# Reshaping a minibinder for a DUF5348 protein

The target is a DUF5348 domain-containing protein from *Psychrobacillus*.

Target sequence: MIGLLTKNSQGRYAFYNGFYFKTGDAIEIKLDYYHWVQTIIKQKDEDYYLKDFPNLKIEGLTARKVV

Starting binder: QSIEEGLLKKDKKLSKSLIKEIKKEVKNSDLDKEVNEIKMALLKAVKNGDDDEFKSIIDKMKKKYSKKERIEIYLSLNQAIDMADLEIEKKLQ

Folding the sequences together gives this model.
Amino acid sequence: MIGLLTKNSQGRYAFYNGFYFKTGDAIEIKLDYYHWVQTIIKQKDEDYYLKDFPNLKIEGLTARKVV
Amino acid sequence: QSIEEGLLKKDKKLSKSLIKEIKKEVKNSDLDKEVNEIKMALLKAVKNGDDDEFKSIIDKMKKKYSKKERIEIYLSLNQAIDMADLEIEKKLQ
């Protein structure tokens, strides 16, 4: 499952189809056509960040669910 | 393949309209000004096919940024490209 991440009405980052990530979920972020970078979505102060890339805005990242 | 080599491979055409939209997304990211200048320099090198300039930028980044920090910058650039693509698609509908 691949899609662009946007924050939903509950403040979670989700795909357009309604699937959303929970605190502690593994997530893969697209680097280019052939490369994906795996990290973990974390929560701090009611907002989410990526464990390995804390300065990276999550809104607008292309991501996929880890199988 | 190295992460930087993947950035050189174009999986889509970098048209003038796409480049303009990517510049908007980079400025809207509200990140460090120096990081945004690096992203624009990388984009320009890729658009022009200037492999020597691309390598020069990467070498400078390796002196200042850790591997993890460089990956974060590359992800941020890809994010700007994907958001720009989406904006262009929305305008065509």

All structures and binding effects described here are computed predictions, not laboratory measurements.

## Trial 1

The swap Tyr74→Lys replaces a ring on the binder's helix 5 that rests against target Leu31. It seems to diminish predicted affinity, so the starting binder remains the baseline, the design to beat. No reliable binding pose emerges; a charged lysine may be a poor cover for a nonpolar leucine.

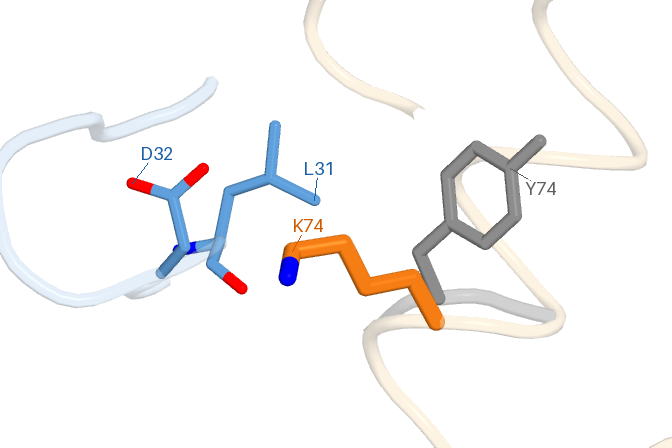
Tyr74→Lys, with the old side chain in gray, the new one in orange, and target Leu31 and Asp32 in blue. Only one of the repeated predictions is pictured each time, with dashes for its possible hydrogen bonds; the description keeps to bonds found in a majority of the models.

## Trial 2

Asp82→Glu lengthens a helix 5 side chain that hydrogen-bonds to target Thr62. The variant is predicted to associate more readily and becomes the baseline. Glu82 keeps that bond and adds a salt bridge to target Lys30, probably thanks to its extra reach. Binder Lys9 also meets target Tyr34.

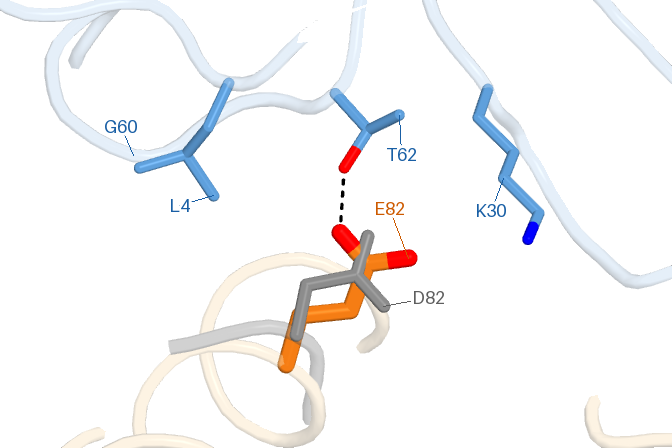
Asp82→Glu beside target Leu4, Lys30, Gly60 and Thr62.

## Trial 3

Glu82→Met + Met83→Tyr + Leu86→Tyr alters the partner of target Lys30 and Thr62, plus helix 5 neighbors that graze target Gly60 and Leu4. The set appears detrimental to modelled binding. Tyr83 hydrogen-bonds to the target's Glu59 backbone, but Tyr86 finds no lasting partner. Met82 loses both polar links, a plausible cost.

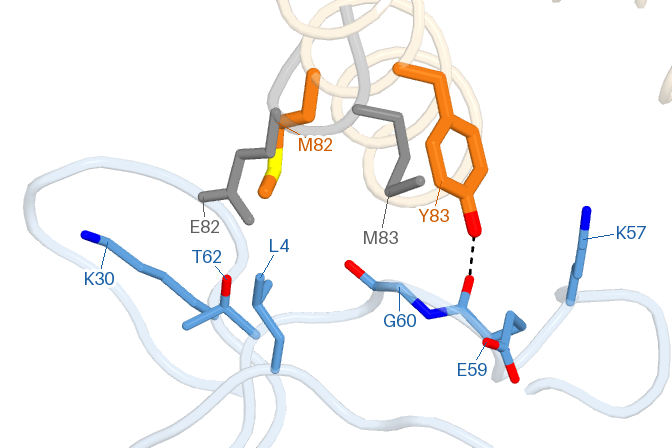
Glu82→Met + Met83→Tyr near target Lys30, Glu59, Gly60 and Thr62.

## Trial 4

Glu82→Pro changes only the residue linked to target Lys30 and Thr62. Predicted engagement fades sharply, with no dependable pose. Proline cannot replace the carboxylate's interactions and, lacking a backbone NH, may also distort helix 5.

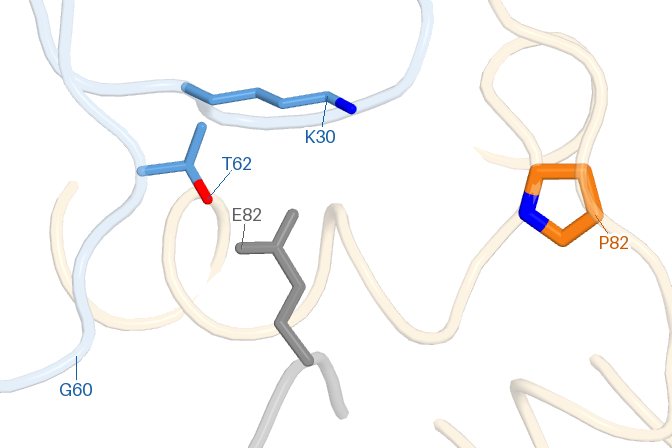
Glu82→Pro overlaid on the baseline pose, with target Lys30, Gly60 and Thr62.

## Trial 5

Leu7→Met + Lys68→His + Gln79→Arg spans helices 1 and 5. Leu7 brushes target Asp32, Lys68 salt-bridges target Asp52, and Gln79 hydrogen-bonds to the target backbone at Lys57 and Glu59. Computed affinity is about flat, so the baseline stays.

Met7 makes no stable contact, and His68 touches target Asp52 and Phe53 without a salt bridge. Arg79 keeps the Glu59 bond and lies along target Lys57 despite their like charges. These effects may be small or may cancel.

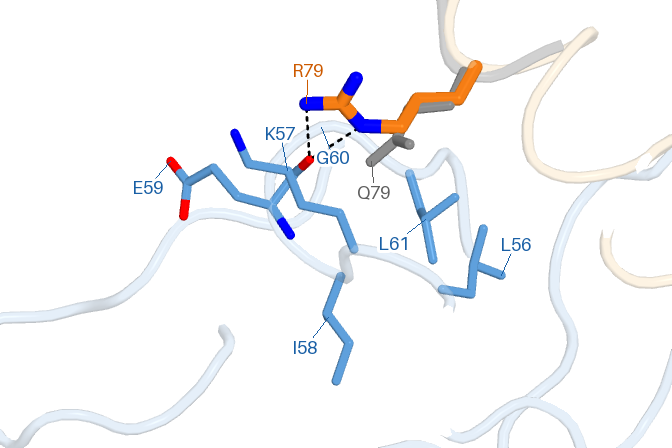
Gln79→Arg among target Lys57, Glu59, Gly60 and Leu61.

## Trial 6

In Leu8→Gln + Lys68→Arg + Glu72→Asp, the old Leu8 skims target Asp32 and Lys68 pairs with target Asp52. Glu72, on helix 5, lies against target Phe53, Asn55 and Leu56, hydrogen-bonding to the backbone of the last two. The set is predicted to strongly disfavor complex formation and yields no trustworthy pose. Aspartate may be too short to reach that backbone, though its effect is not isolated.

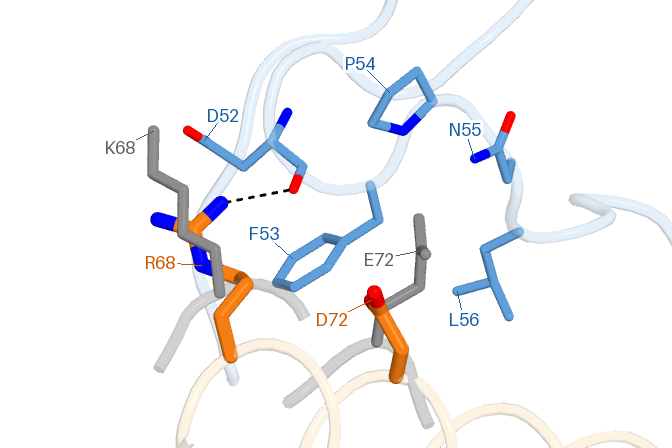
Lys68→Arg + Glu72→Asp with target Asp52, Phe53, Asn55 and Leu56.

## Trial 7

Glu72→Ser + Gln79→Tyr + Met83→Asn changes two side chains that hydrogen-bond to the target backbone between Asn55 and Glu59, and one grazing target Gly60. It seems to diminish predicted affinity greatly. The binder cannot be placed with confidence, perhaps because two backbone anchors change at once.

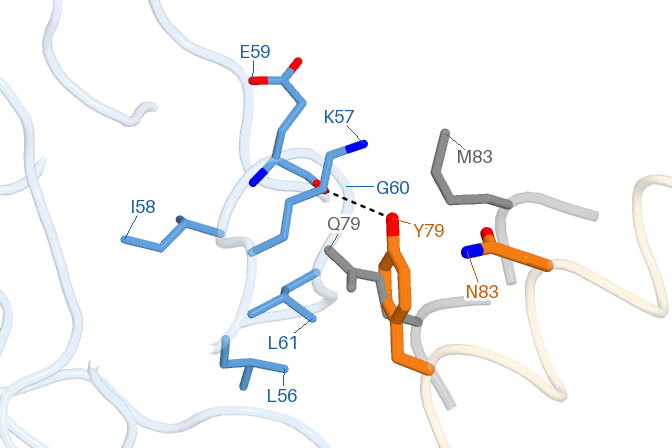
Gln79→Tyr + Met83→Asn with target Lys57, Glu59, Gly60 and Leu61.

## Trial 8

Next comes Ser2→Thr + Asp11→Gly + Asn78→Gln. Ser2 has no steady partner, Asp11 on helix 1 touches target Tyr33, and Asn78 on helix 5 bonds to the target's Lys30 backbone and touches its Leu31. The variant is expected to associate less readily than the baseline.

Gly11 loses Tyr33, Gln78 only skims its partners, and binder Glu72 releases target Leu56. Glycine may loosen helix 1, and glutamine may be too long for its site.

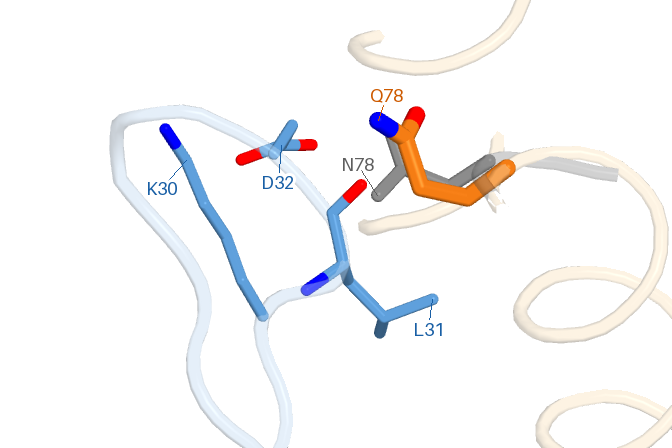
Asn78→Gln beside target Lys30, Leu31 and Asp32.

## Trial 9

Ile71→Thr + Asn78→Thr + Gln79→Arg stays within helix 5. Ile71 sits against target Val37 and Phe53, while the other two bond to the target backbone at Lys30, Lys57 and Glu59. The set appears beneficial to modelled binding and becomes the baseline.

Thr71 keeps both partners, Thr78 hydrogen-bonds to the target's Leu31 backbone, and Arg79 repeats its trial 5 contacts. Compact threonine may fit well beside Leu31, but no single swap can take the credit.

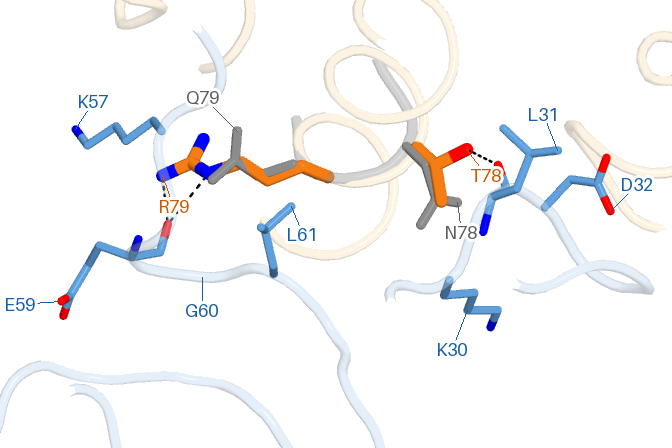
Asn78→Thr + Gln79→Arg with target Lys30, Leu31, Lys57, Glu59 and Leu61.

## Trial 10

Asp30→Lys reverses a charge in a binder loop that has no lasting target contact. Predicted engagement falls steeply, leaving no reliable pose. The contacts do not explain this result.

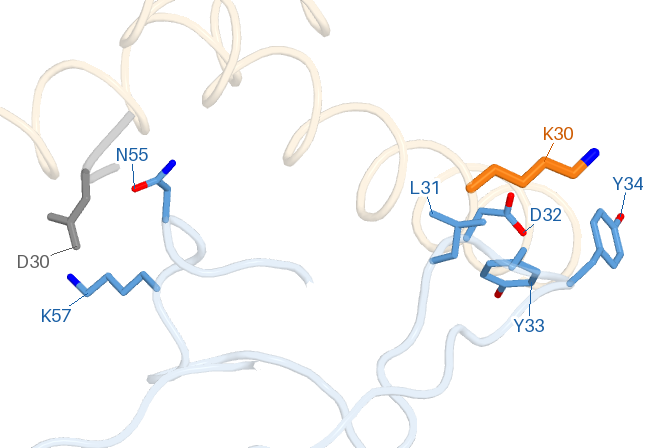
Asp30→Lys overlaid on the baseline pose, with target Leu31 through Tyr34, Asn55 and Lys57.

## Trial 11

Leu75→Tyr replaces the helix 5 residue nestled among target Ile29, Leu31, Phe53 and Leu56. Computed affinity is far down, and no convincing pose forms. This hydrophobic pocket probably cannot accommodate a larger ring with a polar hydroxyl.

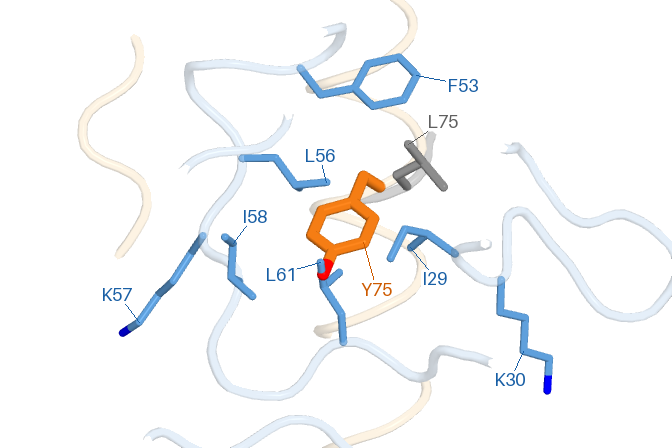
Leu75→Tyr overlaid on the baseline pose, with target Ile29, Phe53, Leu56 and Leu61.

## Trial 12

Glu72→Lys reverses the charge bonded to the target backbone at Asn55 and Leu56. It is predicted to disfavor complex formation heavily, and the binder's placement becomes uncertain. Glutamate likely accepts hydrogen bonds from backbone NH groups, which lysine's side chain cannot do.

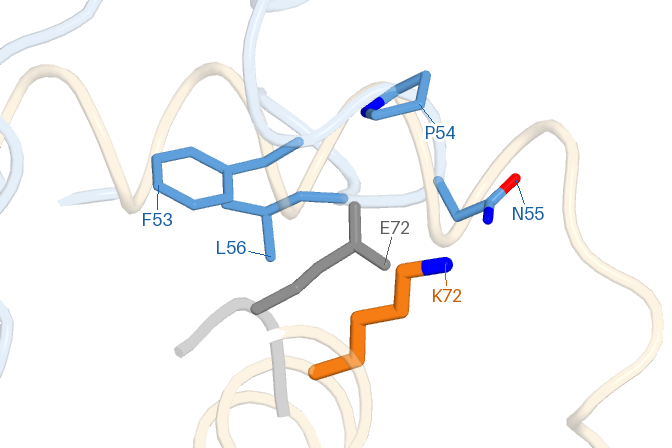
Glu72→Lys overlaid on the baseline pose, with target Phe53 through Leu56.

## Trial 13

In Gln1→Ile + Ser76→Asn + Arg79→Tyr, the old Gln1 touches target Tyr34 and His35, Ser76 brushes target Leu56, and Arg79 contacts target Lys57, Glu59 and Leu61. The set seems to cut predicted affinity severely, with no dependable pose. A rigid ring may suit position 79 poorly, although here, as in trial 7, other swaps accompany it.

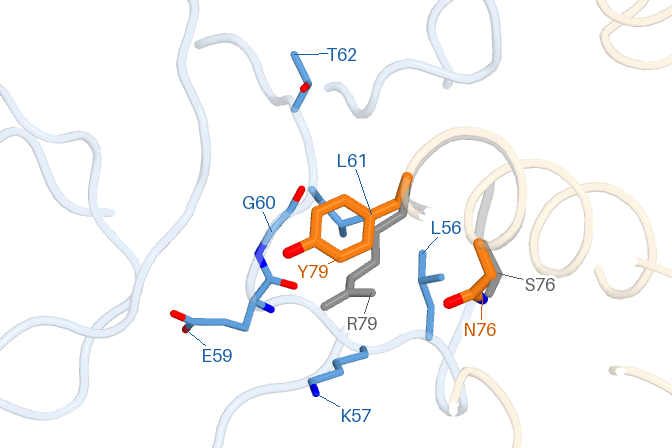
Ser76→Asn + Arg79→Tyr overlaid on the baseline pose, with target Leu56, Lys57, Glu59 and Leu61.

## Trial 14

Leu7→Phe + Lys10→Tyr + Met83→Leu involves both contacting helices. Leu7 grazes target Asp32, Lys10 has no steady partner, and Met83 rests on target Gly60. The variant is predicted to associate far more readily and becomes the baseline.

Phe7 and binder Ile3 now press against target Asp32, Tyr10 covers target Asp32 and Tyr33, and Leu83 stays on Gly60. The broad rings plausibly seat helix 1 more fully on this target loop, though the three swaps are not tested separately.

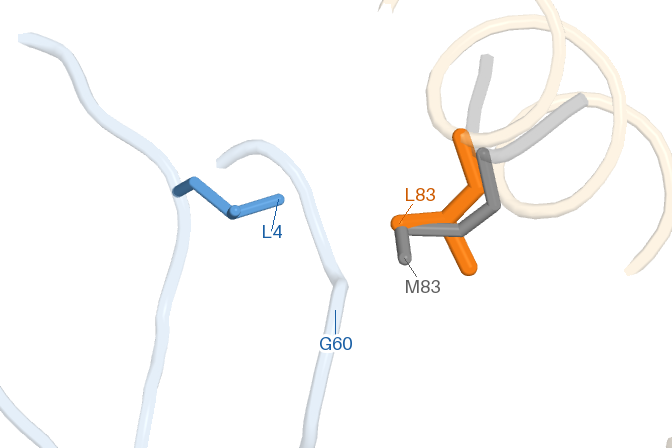
Met83→Leu beside target Leu4 and Gly60.

## Trial 15

Phe7→His + Lys9→Val + Glu72→Ile changes helix 1 contacts with target Asp32, Tyr33 and Tyr34, along with the bond to the target's Asn55 backbone. The set appears highly detrimental to modelled binding and gives no credible pose. Isoleucine's side chain cannot hydrogen-bond, which may explain part of the loss.

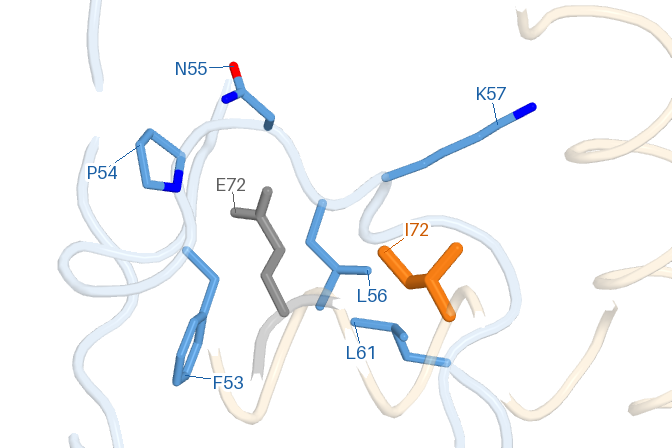
Glu72→Ile overlaid on the baseline pose, with target Phe53, Asn55 and Leu56.

## Trial 16

In Ile3→Val + Phe7→Glu + Leu75→Arg, the first two positions touch target Asp32 and the third fills the hydrophobic pocket. Predicted engagement fades drastically, and no pose is reliable. Burying arginine's charge and placing glutamate beside an aspartate could both be costly.

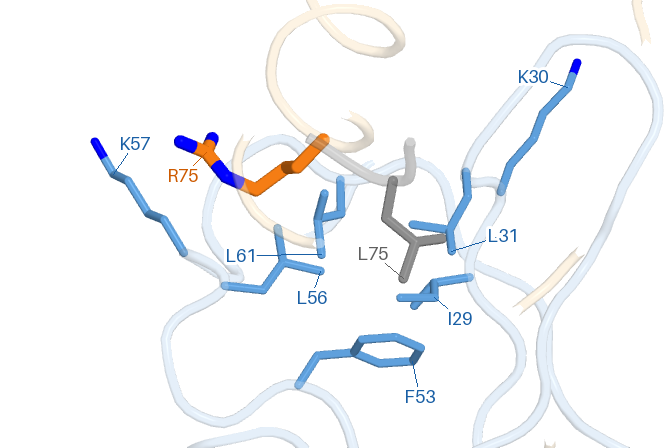
Leu75→Arg with target Ile29, Leu31, Phe53 and Leu56.

## Trial 17

With Gln1→Glu + Arg79→Lys + Leu86→Gln, the outgoing Gln1 skims target His35, Arg79 contacts target Lys57, Glu59 and Leu61, and Leu86 leans on target Leu4. Computed affinity is sharply down.

Lys79 bonds to the target backbone at Lys57 and Glu59, but Gln86 hardly reaches Leu4, and helix 1 loses contacts with target Asp32 and Tyr33. These losses may outweigh what lysine adds.

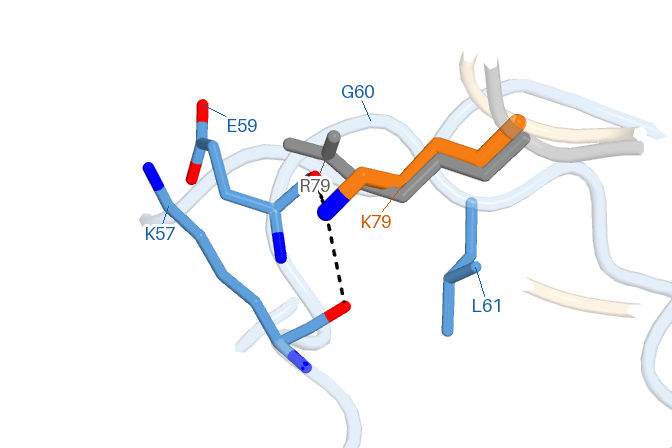
Arg79→Lys among target Lys57, Glu59, Gly60 and Leu61.

## Trial 18

Tyr10→Ile + Lys13→Phe + Leu75→Ile changes the ring over target Asp32 and Tyr33, a helix 1 lysine hydrogen-bonded to Tyr33, and the pocket leucine. The set is expected to strongly disfavor complex formation.

Ile75 retains the pocket contacts, whereas Ile10 only brushes Tyr33 and Phe13 has no stable partner. That suggests a loss at helix 1, although isoleucine's different branching may also matter in the pocket.

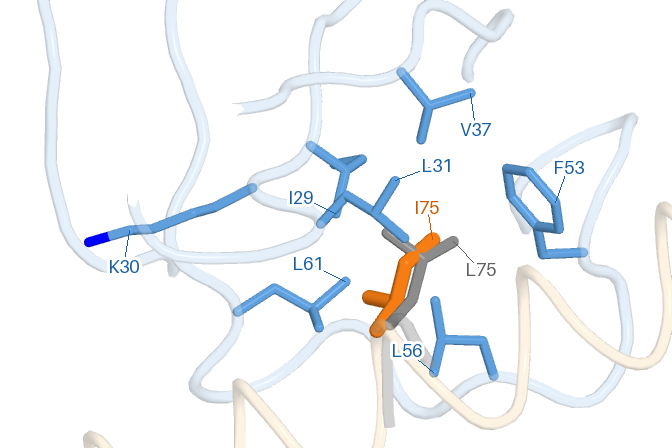
Leu75→Ile among target Ile29, Leu31, Phe53 and Leu56.

## Trial 19

Lys9→Val + Lys68→Asn + Glu72→Phe replaces residues that respectively touch target Tyr33 and Tyr34, salt-bridge target Asp52, and bond to the target's Asn55 backbone. It seems to lower predicted affinity greatly, leaving no trustworthy pose. Removing both charged partners of the target's Asp52–Leu56 loop is a plausible cause.

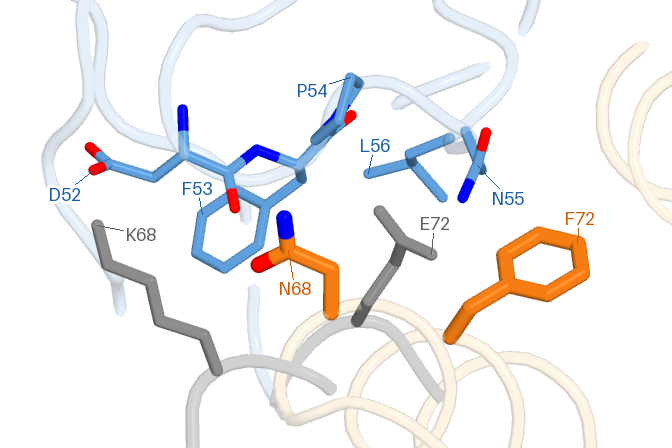
Lys68→Asn + Glu72→Phe overlaid on the baseline pose, with target Asp52 through Leu56.

## What the target wants

The best design comes from trial 14 and is predicted to bind far better than the start. It carries Leu7→Phe + Lys10→Tyr + Ile71→Thr + Asn78→Thr + Gln79→Arg + Asp82→Glu + Met83→Leu.

Final binder: QSIEEGFLKYDKKLSKSLIKEIKKEVKNSDLDKEVNEIKMALLKAVKNGDDDEFKSIIDKMKKKYSKKERTEIYLSLTRAIELADLEIEKKLQ

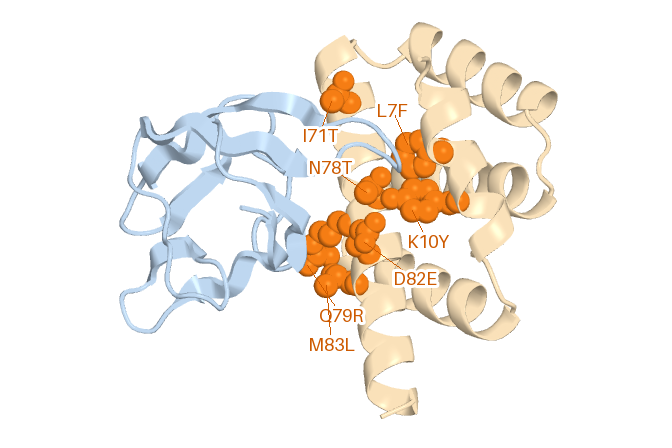
The final complex, with the target in pale blue, the binder in pale orange and its changed side chains as orange spheres.

On binder helix 5, the predictions favor leucine at 75 in the pocket of target Ile29, Leu31, Phe53 and Leu56, with tyrosine at 74 alongside. They favor glutamate at 72 for the target's Asn55 backbone and at 82 for its Lys30. Compact threonines at 71 and 78 with a long arginine at 79 are favored as a group. So are aromatic rings at helix 1 positions 7 and 10, against the target's Asp32–Tyr33 loop, together with leucine at 83.

Single swaps argue against lysine at binder positions 30, 72 and 74, tyrosine at 75, and proline at 82. Combined swaps add caution about charge at 75, tyrosine at 79 and thinning helix 1's contacts. Every variant that replaces binder Glu72 or Leu75 is predicted to bind far worse, so those two are best left in place.